Q: Which surface of the target does the binder cover? The target is a putative flavin-nucleotide-binding protein from bacteria: MTVGLLTPEVAAEIDSAVLCWMATSDDAGRPSVSPKEMFLVYDAERLLIAEIASPRSMRNVRQNAQVCVSVLDIFLQRGHKMEGTCRIVSPEDADFEELSAPLQEMAGSFEVRHVFELTVTRLTPILAPSYVKHPERTEAYFRENAYQAYGVRPVDGQ

The starting design is a 75-residue minibinder: SRREGMTPEQLAIYERRQASGRRPDTLLPEAFVILERYKARHGVSEDDMEDLLASIVVSLYLLGPEEARKIFLGE

Predicted complex (target, then binder):
């Protein structure tokens, strides 16, 4: 049985992020990183990002399909970097309706114009060194440390 | 809600994503209204608008429409 890199646990962590950061480059190698707000893990191999008014990302992917997407939880100081090949899925492609359907449901009345389909070939954790040095520390420890460092508290007090 | 055209597998993907927390996707119509008004006032290029949309969505999500309009439109 072949298992893709986006396991259910990894997918849950990726799906919990508010934004992902999509890195692209043009044919001259000029990099760009753009925040994307509407994305989901489609299966064990693919991350889908809705294209919403993203002309620079579209232009770059057409010139260079190699893409890196990262997510980060700043309270837990952990996340993932996803590298792979991105295909632009357009409405005239046979699989557009299939791939866009969950994104279109998220968008409600707003029309998804294209889908960035990232086939993930390398997955790298982003981890604070403390996860390695102090494996006994809990998520509560990291959250409390972040609350103190950022000067914030959870809304609703609990 | 009506999930026409989705298979059970696609619906499960959608439900998992929605269960992970509040999502800014329902805010996109208002975000585009603000974006278009901002563009009309300031003449921002299409390339620069790519990141501005995300900023507006986040502002609507965290602060609500009145505060987001103050930030981006001066209202």
């Amino acid at each position: 049985m072949t298992v893709g890199l986006l396991t259910p646990e990894v997918a849950a962590e990726i799906d919990s992020a508010v934004l992902c950061w999509m890195a692209t480059s043009d044919d001259a190698g000029r990099p760009s990183v753009s925040p994307k707000e509407m994305f989901l893990v489609y299966d064990a191999e693919r991350l889908l990002i809705a294209e919403i008014a993203s002309p620079r990302s579209m232009r770059n992917v057409r010139q260079n399909a190699q893409v890196c997407v990262s997510v980060l939880d700043i309270f837990l100081q952990r996340g993932h970097k996803m590298e792979g090949t991105c295909r632009i899925v357009s409405p005239e492609d046979a699989d557009f309706e299939e791939l866009s359907a969950p994104l279109q449901e998220m968008a409600g009345s707003f029309e998804v114009r294209h889908v960035f389909e990232l086939t993930v070939t390398r997955l790298t954790p982003i981890l604070a060194p403390s996860y390695v040095k102090h494996p006994e520390r809990t998520e509560a420890y990291f959250r409390e440390n972040a609350y103190q460092a950022y000067g914030v508290r959870p809304v609703d007090g609990q | 809600s009506r999930r026409e055209g989705m298979t059970p597998e696609q619906l499960a993907i959608y439900e998992r994503r929605q269960a992970s927390g509040r999502r800014p996707d329902t805010l996109l119509p208002e975000a585009f209204v603000i974006l278009e008004r901002y563009k009309a006032r300031h003449g921002v290029s299409e390339d620069d608008m790519e990141d501005l949309l995300a900023s507006i969505v986040v502002s609507l999500y965290l602060l609500g429409p009145e505060e987001a309009r103050k930030i981006f439109l001066g209202e």

A: Two binder helices cover a mixed surface of strands, loops and helices. It includes the target's hydrophobic Leu40, Ile52, Met106 and Phe110, and its charged Asp15, Lys36 and Glu105. All structures and effects described here are computed, not measured.

Q: How would binding shift if the binder took on p.Gln10Ile and p.Arg17Ile?

A: It would likely weaken. In the binder's first helix, Gln10 hydrogen-bonds to the target's Glu98 backbone, and Arg17 to the backbone of Asp15 and Phe39. Isoleucine side chains cannot make such bonds, but the mutant has no reliable placement, so the cause is uncertain.

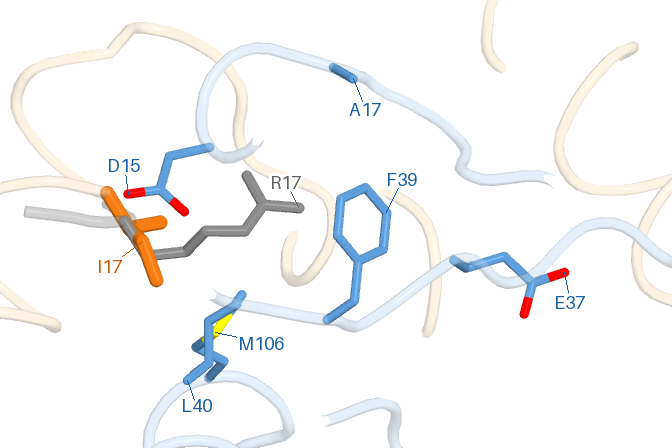
The site of p.Arg17Ile near Asp15, Phe39 and Leu40, with the old side chain gray, the new one orange and target residues blue. These views use one predicted model apiece and draw its polar contacts as dashes; the text goes by what most predictions agree on, which may be fewer bonds.

Q: Do p.Pro24Lys and p.Glu46Tyr compromise recognition of the target?

A: Yes, predicted recognition suffers. Binder Pro24 only grazes the target's Glu37, and Glu46, in the second helix, only grazes Pro55. Such light contacts do not explain why the mutant cannot be placed with confidence.

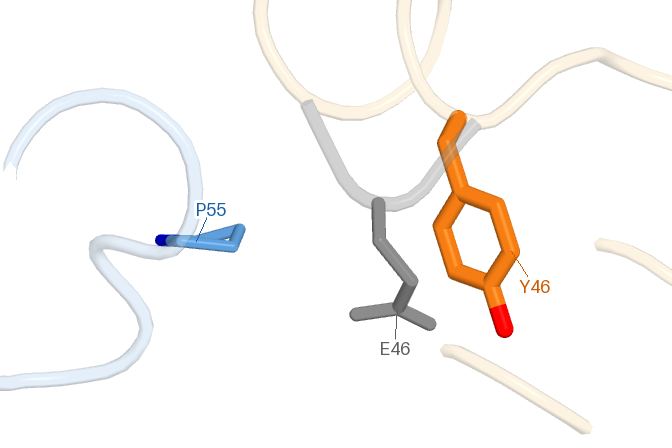
The site of p.Glu46Tyr beside target Pro55, overlaid on the earlier pose.

Q: Do p.Asp25Ser and p.Glu50Trp favour binding or disfavour it?

A: They are predicted to disfavour it. Binder Asp25 rests on the target's Met106, while Glu50 forms a salt bridge with Lys36 and hydrogen bonds with Ser34 and Ser57. Bulky, uncharged tryptophan seems ill suited to that polar site, though no dependable pose emerges and either mutation could contribute.

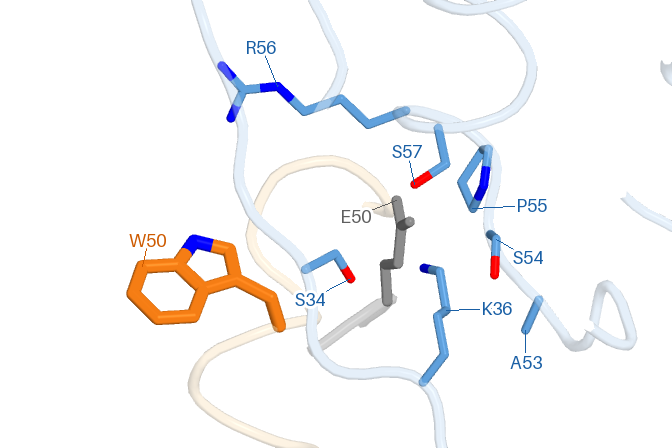
The site of p.Glu50Trp among target Ser34, Lys36 and Ser57, overlaid on the earlier pose.

Q: What would p.Phe32Lys and p.Asp47Glu do to binding?

A: It would probably strengthen. Binder Phe32 lies against the target's Ile52, Ala53 and Phe110; lysine keeps the Phe110 contact and adds a hydrogen bond to the Ser109 backbone. Binder Glu47 retains the salt bridge to Arg59 and, being longer, also reaches Pro55 and Arg56. Either gain could matter, and both mutations enter the running best.

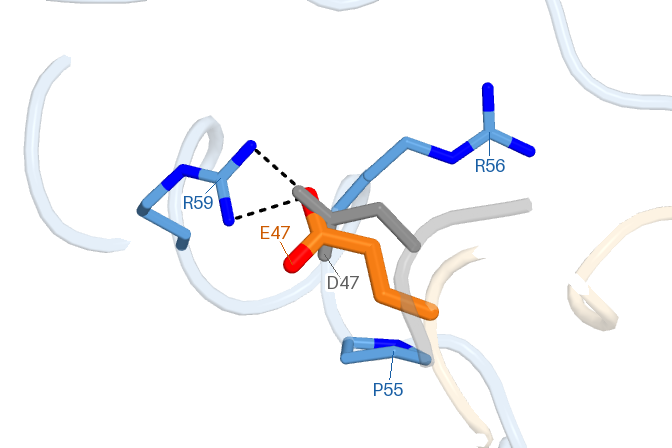
The site of p.Asp47Glu with target Pro55, Arg56 and Arg59.

Q: Does p.Ser20Lys impair recognition?

A: Yes, in the prediction. Binder Ser20 sits against the target's Asp15 and Ser16, hydrogen-bonding to the Asp15 backbone. Lysine finds no lasting partner, and binder Met6, Ile13 and Tyr14 each lose a contact. A small side chain probably lets this helix settle better.

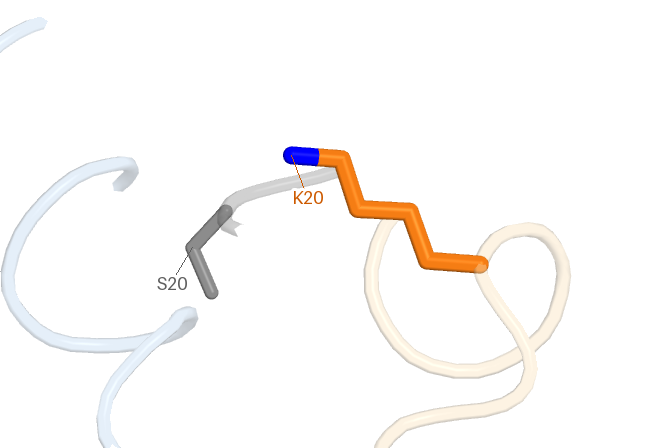
The site of p.Ser20Lys, with the old binder laid onto the new pose and no target residue close enough to draw.

Q: Do p.Arg2Phe and p.Glu47Asp work for binding or against it?

A: Against it, the prediction suggests. Arg2, in the binder's opening loop, touches the target's Glu105, and phenylalanine removes a positive charge beside that acid. Aspartate shortens the binder side chain that reaches Pro55 and Arg56. Both are plausible costs, but the mutant's position is unresolved.

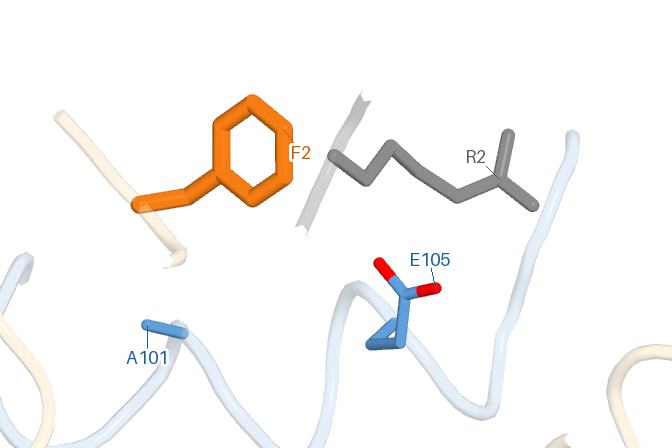
The site of p.Arg2Phe near target Ala101 and Glu105, overlaid on the earlier pose.

Q: How would binding respond to p.Arg16Gln and p.Arg22Lys?

A: It would likely weaken. Binder Arg16 pairs with the target's Asp15 and hydrogen-bonds to the Val41 backbone, while Arg22 lies against Ser16 and Val18. Neither replacement holds a contact, the binder moves, and its Met6 leaves Ala101, Pro102 and Glu105. Nothing evidently makes up for those losses.

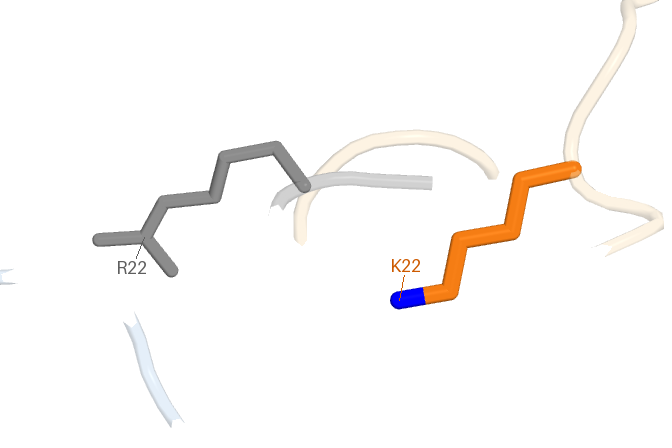
The site of p.Arg22Lys, with the old binder laid onto the new pose and no target residue within drawing range.

Q: Do p.Met49Tyr and p.Glu50Asp compromise recognition?

A: No, predicted recognition improves. Binder Met49 has no regular partner, whereas tyrosine packs against the target's Ile52 and Ala53. Binder Asp50 gives up Arg56 and Ser57 but keeps the Lys36 salt bridge and hydrogen-bonds to Ser34 and Ser54. A ring covering hydrophobic surface beside a compact acid may suit this spot. Both are carried forward.

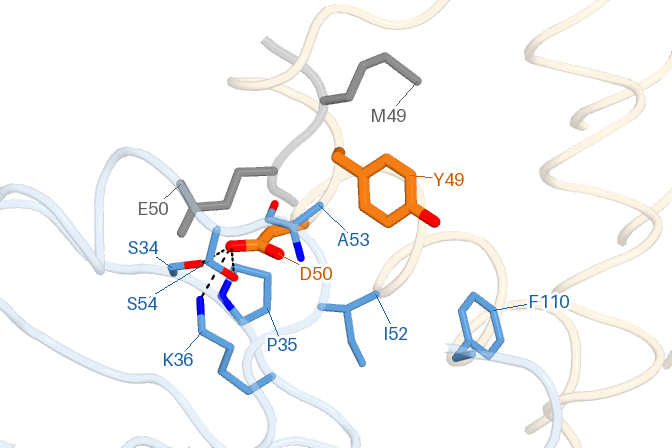
The sites of p.Met49Tyr and p.Glu50Asp with target Ser34, Lys36, Ile52, Ala53 and Ser54.

Q: Do p.Leu35Glu and p.Tyr61Asn favour binding or disfavour it?

A: They strongly disfavour predicted binding. Binder Leu35 covers the target's Phe110, and Tyr61 covers Val18. No credible pose remains. Putting a charge against the aromatic ring could be costly, as could shrinking the side chain over Val18.

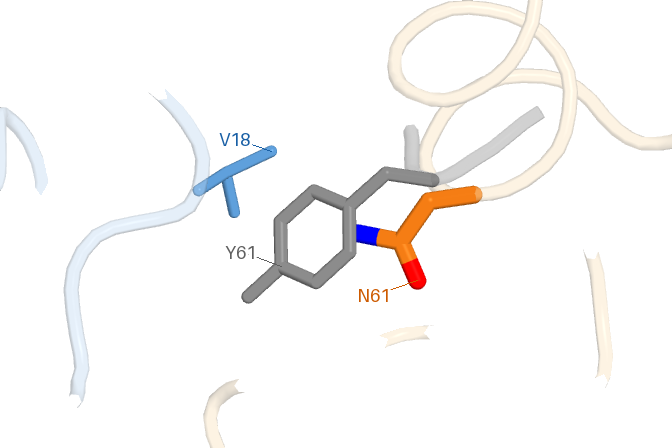
The site of p.Tyr61Asn beside target Val18, overlaid on the earlier pose.

Q: How would binding shift with p.Leu53Glu and p.Val58Tyr?

A: It would likely weaken sharply. Binder Leu53 lies against the target's Glu37 and Phe110, so glutamate would bring like charges together. Binder Val58 meets Leu19, where tyrosine may be too large. These are inferences from the running best, since the mutant has no trustworthy placement.

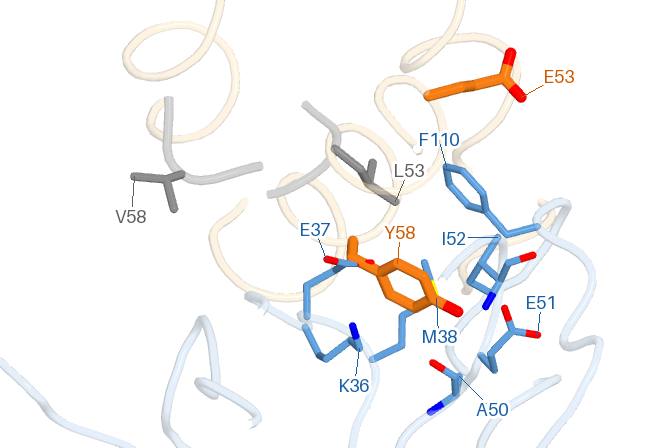
The sites of p.Leu53Glu and p.Val58Tyr, with target Glu37, Ile52 and Phe110, overlaid on the earlier pose.

Q: Do p.Arg16Lys, p.Asp51Ile and p.Leu62Ala harm recognition?

A: Yes, severely, according to the prediction. In the running best, binder Arg16 now only brushes the target's Asp15, Val41 and Tyr42, Asp51 brushes Pro35, and Leu62 has no consistent partner. The mutant's placement is uncertain, and these contacts do not account for so large a drop.

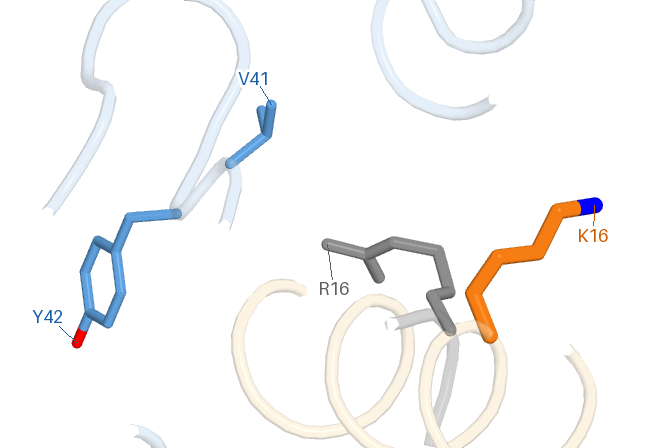
The site of p.Arg16Lys near target Val41 and Tyr42, overlaid on the earlier pose.

Q: Do p.Glu46Leu and p.Asp51Phe help binding or hinder it?

A: They are expected to hinder it greatly. Binder position 46 loses its contact with the target's Pro55. Yet Phe51 packs against Trp21 and Pro35, and binder Arg22 and Leu62 gain contacts too. Added contacts do not guarantee a better design, and here they leave the decline unexplained.

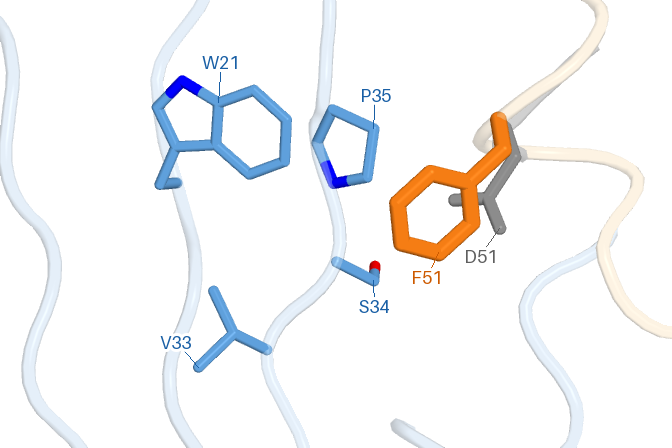
The site of p.Asp51Phe with target Trp21 and Pro35.

Q: How would binding change with p.Arg17Val and p.Tyr61His?

A: It would probably strengthen. Binder Val17 gives up arginine's hydrogen bonds but still touches the target's Asp15 and Met106, and His61 keeps a ring against Val18. Binder Arg22 gains a hydrogen bond to the Asp15 backbone. So Arg17's bonds appear dispensable and may not explain the earlier isoleucine mutant. Both mutations are kept, with the credit undivided.

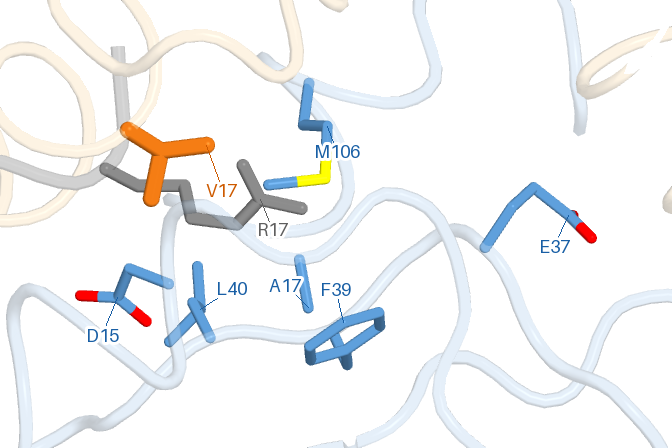
The site of p.Arg17Val with target Asp15, Phe39, Leu40 and Met106.

Q: Do p.Arg2Gln and p.Arg16His compromise recognition?

A: Yes, predicted recognition falls steeply. Binder Arg2 now touches the target's Gln104, and Arg16 again bonds to Asp15 and the Val41 backbone. Removing two positive charges near an acidic surface might hurt, but there is no convincing pose to confirm that.

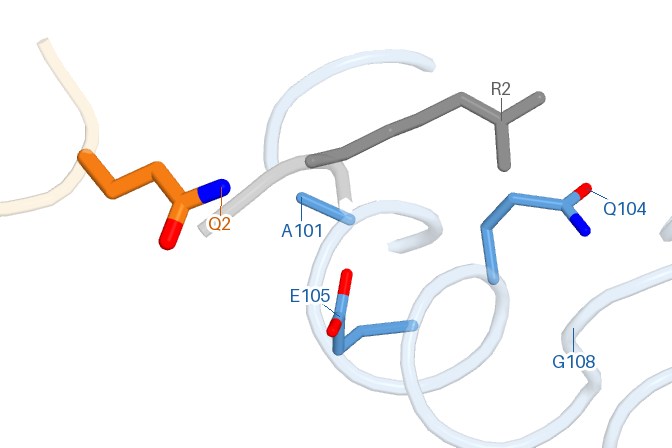
The site of p.Arg2Gln near target Gln104 and Glu105, overlaid on the earlier pose.

Q: Do p.Ile13Trp and p.Glu46Gln favour binding or disfavour it?

A: They heavily disfavour it in the prediction. Binder Ile13 fits against the target's Leu40 and Tyr42, where tryptophan may be too bulky. Glutamine removes the charge from binder position 46, beside Pro55. The mutant cannot be reliably positioned, and neither mutation can be singled out.

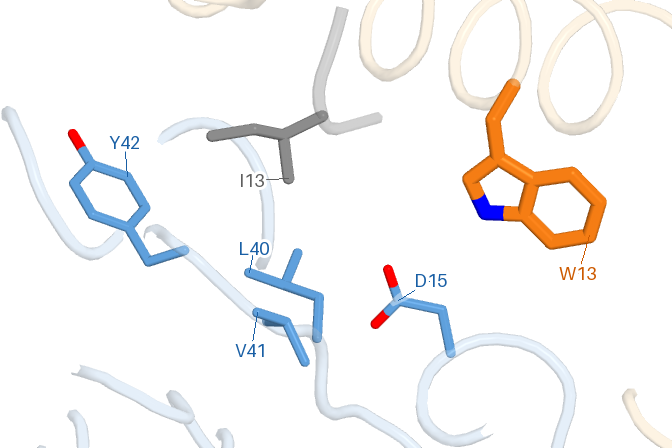
The site of p.Ile13Trp near target Leu40 and Tyr42, overlaid on the earlier pose.

Q: How would binding shift if the binder took on p.Arg16Ile, p.Pro24Lys and p.Asp25Lys?

A: It would probably strengthen, with the binder repositioned. Its Ile16 trades the salt bridge to the target's Asp15 for packing against Pro8 and Ala12, and binder Glu9, Ala12 and Ile13 also meet Pro8. Binder Lys24 keeps proline's Met106 contact and adds hydrogen bonds to the backbone of Ala17, Val18 and Glu37. Binder position 25, previously unengaged, now pairs with Glu105, which binder Arg3 releases.

All three mutations are carried forward. Lys24 also appeared in a poorer mutant, so its value may depend on the residues around it.

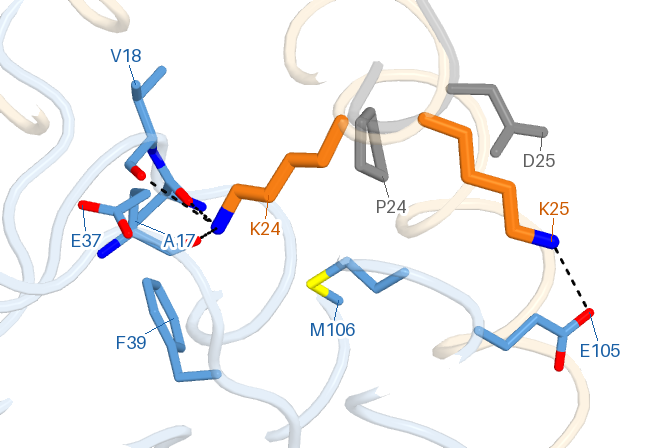
The sites of p.Pro24Lys and p.Asp25Lys with target Ala17, Val18, Glu37, Glu105 and Met106.

Q: Do p.Val17Arg and p.Ser20Lys impair recognition?

A: Yes, recognition is predicted to decline. Binder Val17 now lies against the target's Leu40 and Val41; arginine keeps Leu40 and bonds to the Tyr42 backbone. Binder Lys20 retains serine's contact with Asp15 and also reaches Ala17, Phe39 and Met106. However, binder Lys24 loses its Ala17 hydrogen bond and Val18 packing, so the longer side chains may be crowding it out.

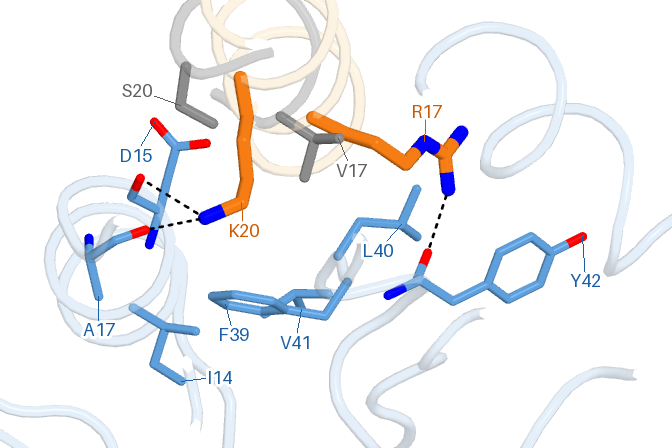
The sites of p.Val17Arg and p.Ser20Lys with target Asp15, Ala17, Phe39, Leu40 and Tyr42.

Q: Does p.Pro29Asp favour binding or disfavour it?

A: It is predicted to favour it, and is kept. Binder Pro29 has no persistent contact, and aspartate only skims the target's Gly108 and Ser109. Binder Lys24 exchanges its bonds to Val18 and Glu37 for one to the Asp15 backbone. The contacts explain little; removing proline may let the first helix adopt a more suitable shape.

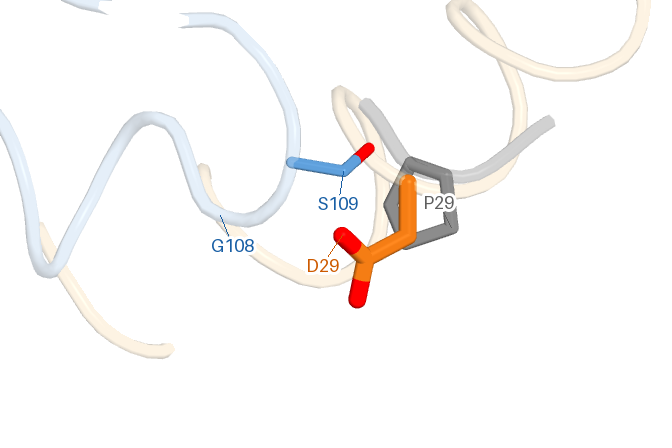
The site of p.Pro29Asp beside target Gly108 and Ser109.

Q: Which design is best overall?

A: The mutant just described, which has a confidently modelled interface and is predicted to bind far better than the start. It carries p.Arg16Ile, p.Arg17Val, p.Pro24Lys, p.Asp25Lys, p.Pro29Asp, p.Phe32Lys, p.Asp47Glu, p.Met49Tyr, p.Glu50Asp and p.Tyr61His.

Its sequence is: SRREGMTPEQLAIYEIVQASGRRKKTLLDEAKVILERYKARHGVSEEDYDDLLASIVVSLHLLGPEEARKIFLGE

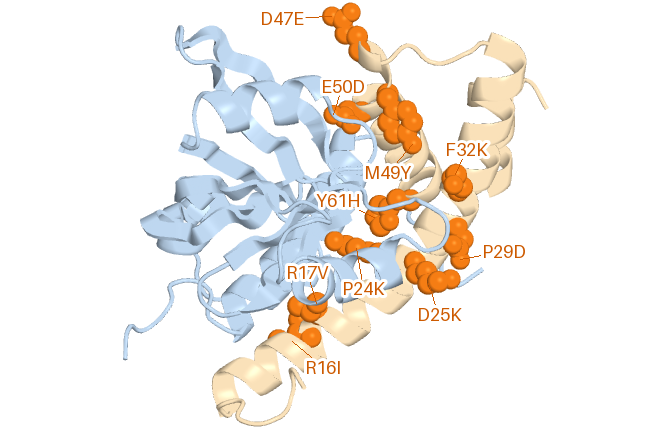
The whole final complex, with the target pale blue, the binder pale orange and side chains that differ from the start as orange spheres.

Q: What does this target want from a binder?

A: On the binder's first helix, the predictions favour aliphatic side chains at 13, 16 and 17, against the target's Pro8, Ala12, Leu40 and Val41, and a small serine at 20 beside Asp15. Lysines at 24 and 32 reach exposed target backbone, Lys25 rests on Met106, and aspartate is preferred to proline at 29. Leucines at 28 and 35 join Leu53 of the second helix around the target's Phe110.

On that second helix, they favour tyrosine at 49 over the target's Ile52 and Ala53, and a short acid at 50 facing Ser34, Lys36 and Ser54. Compact side chains at 54, 57 and 58 cover Pro35, Glu37 and Leu19, with a ring at 61 against Val18.

The predictions argue against lysine at binder position 20, acids at 35 or 53, large aromatics at 13, 50 or 58, and replacing Glu46 or Asp51. Only Ser20 and Pro29 are changed on their own, so the other preferences are inferences from combined mutations and modelled contacts.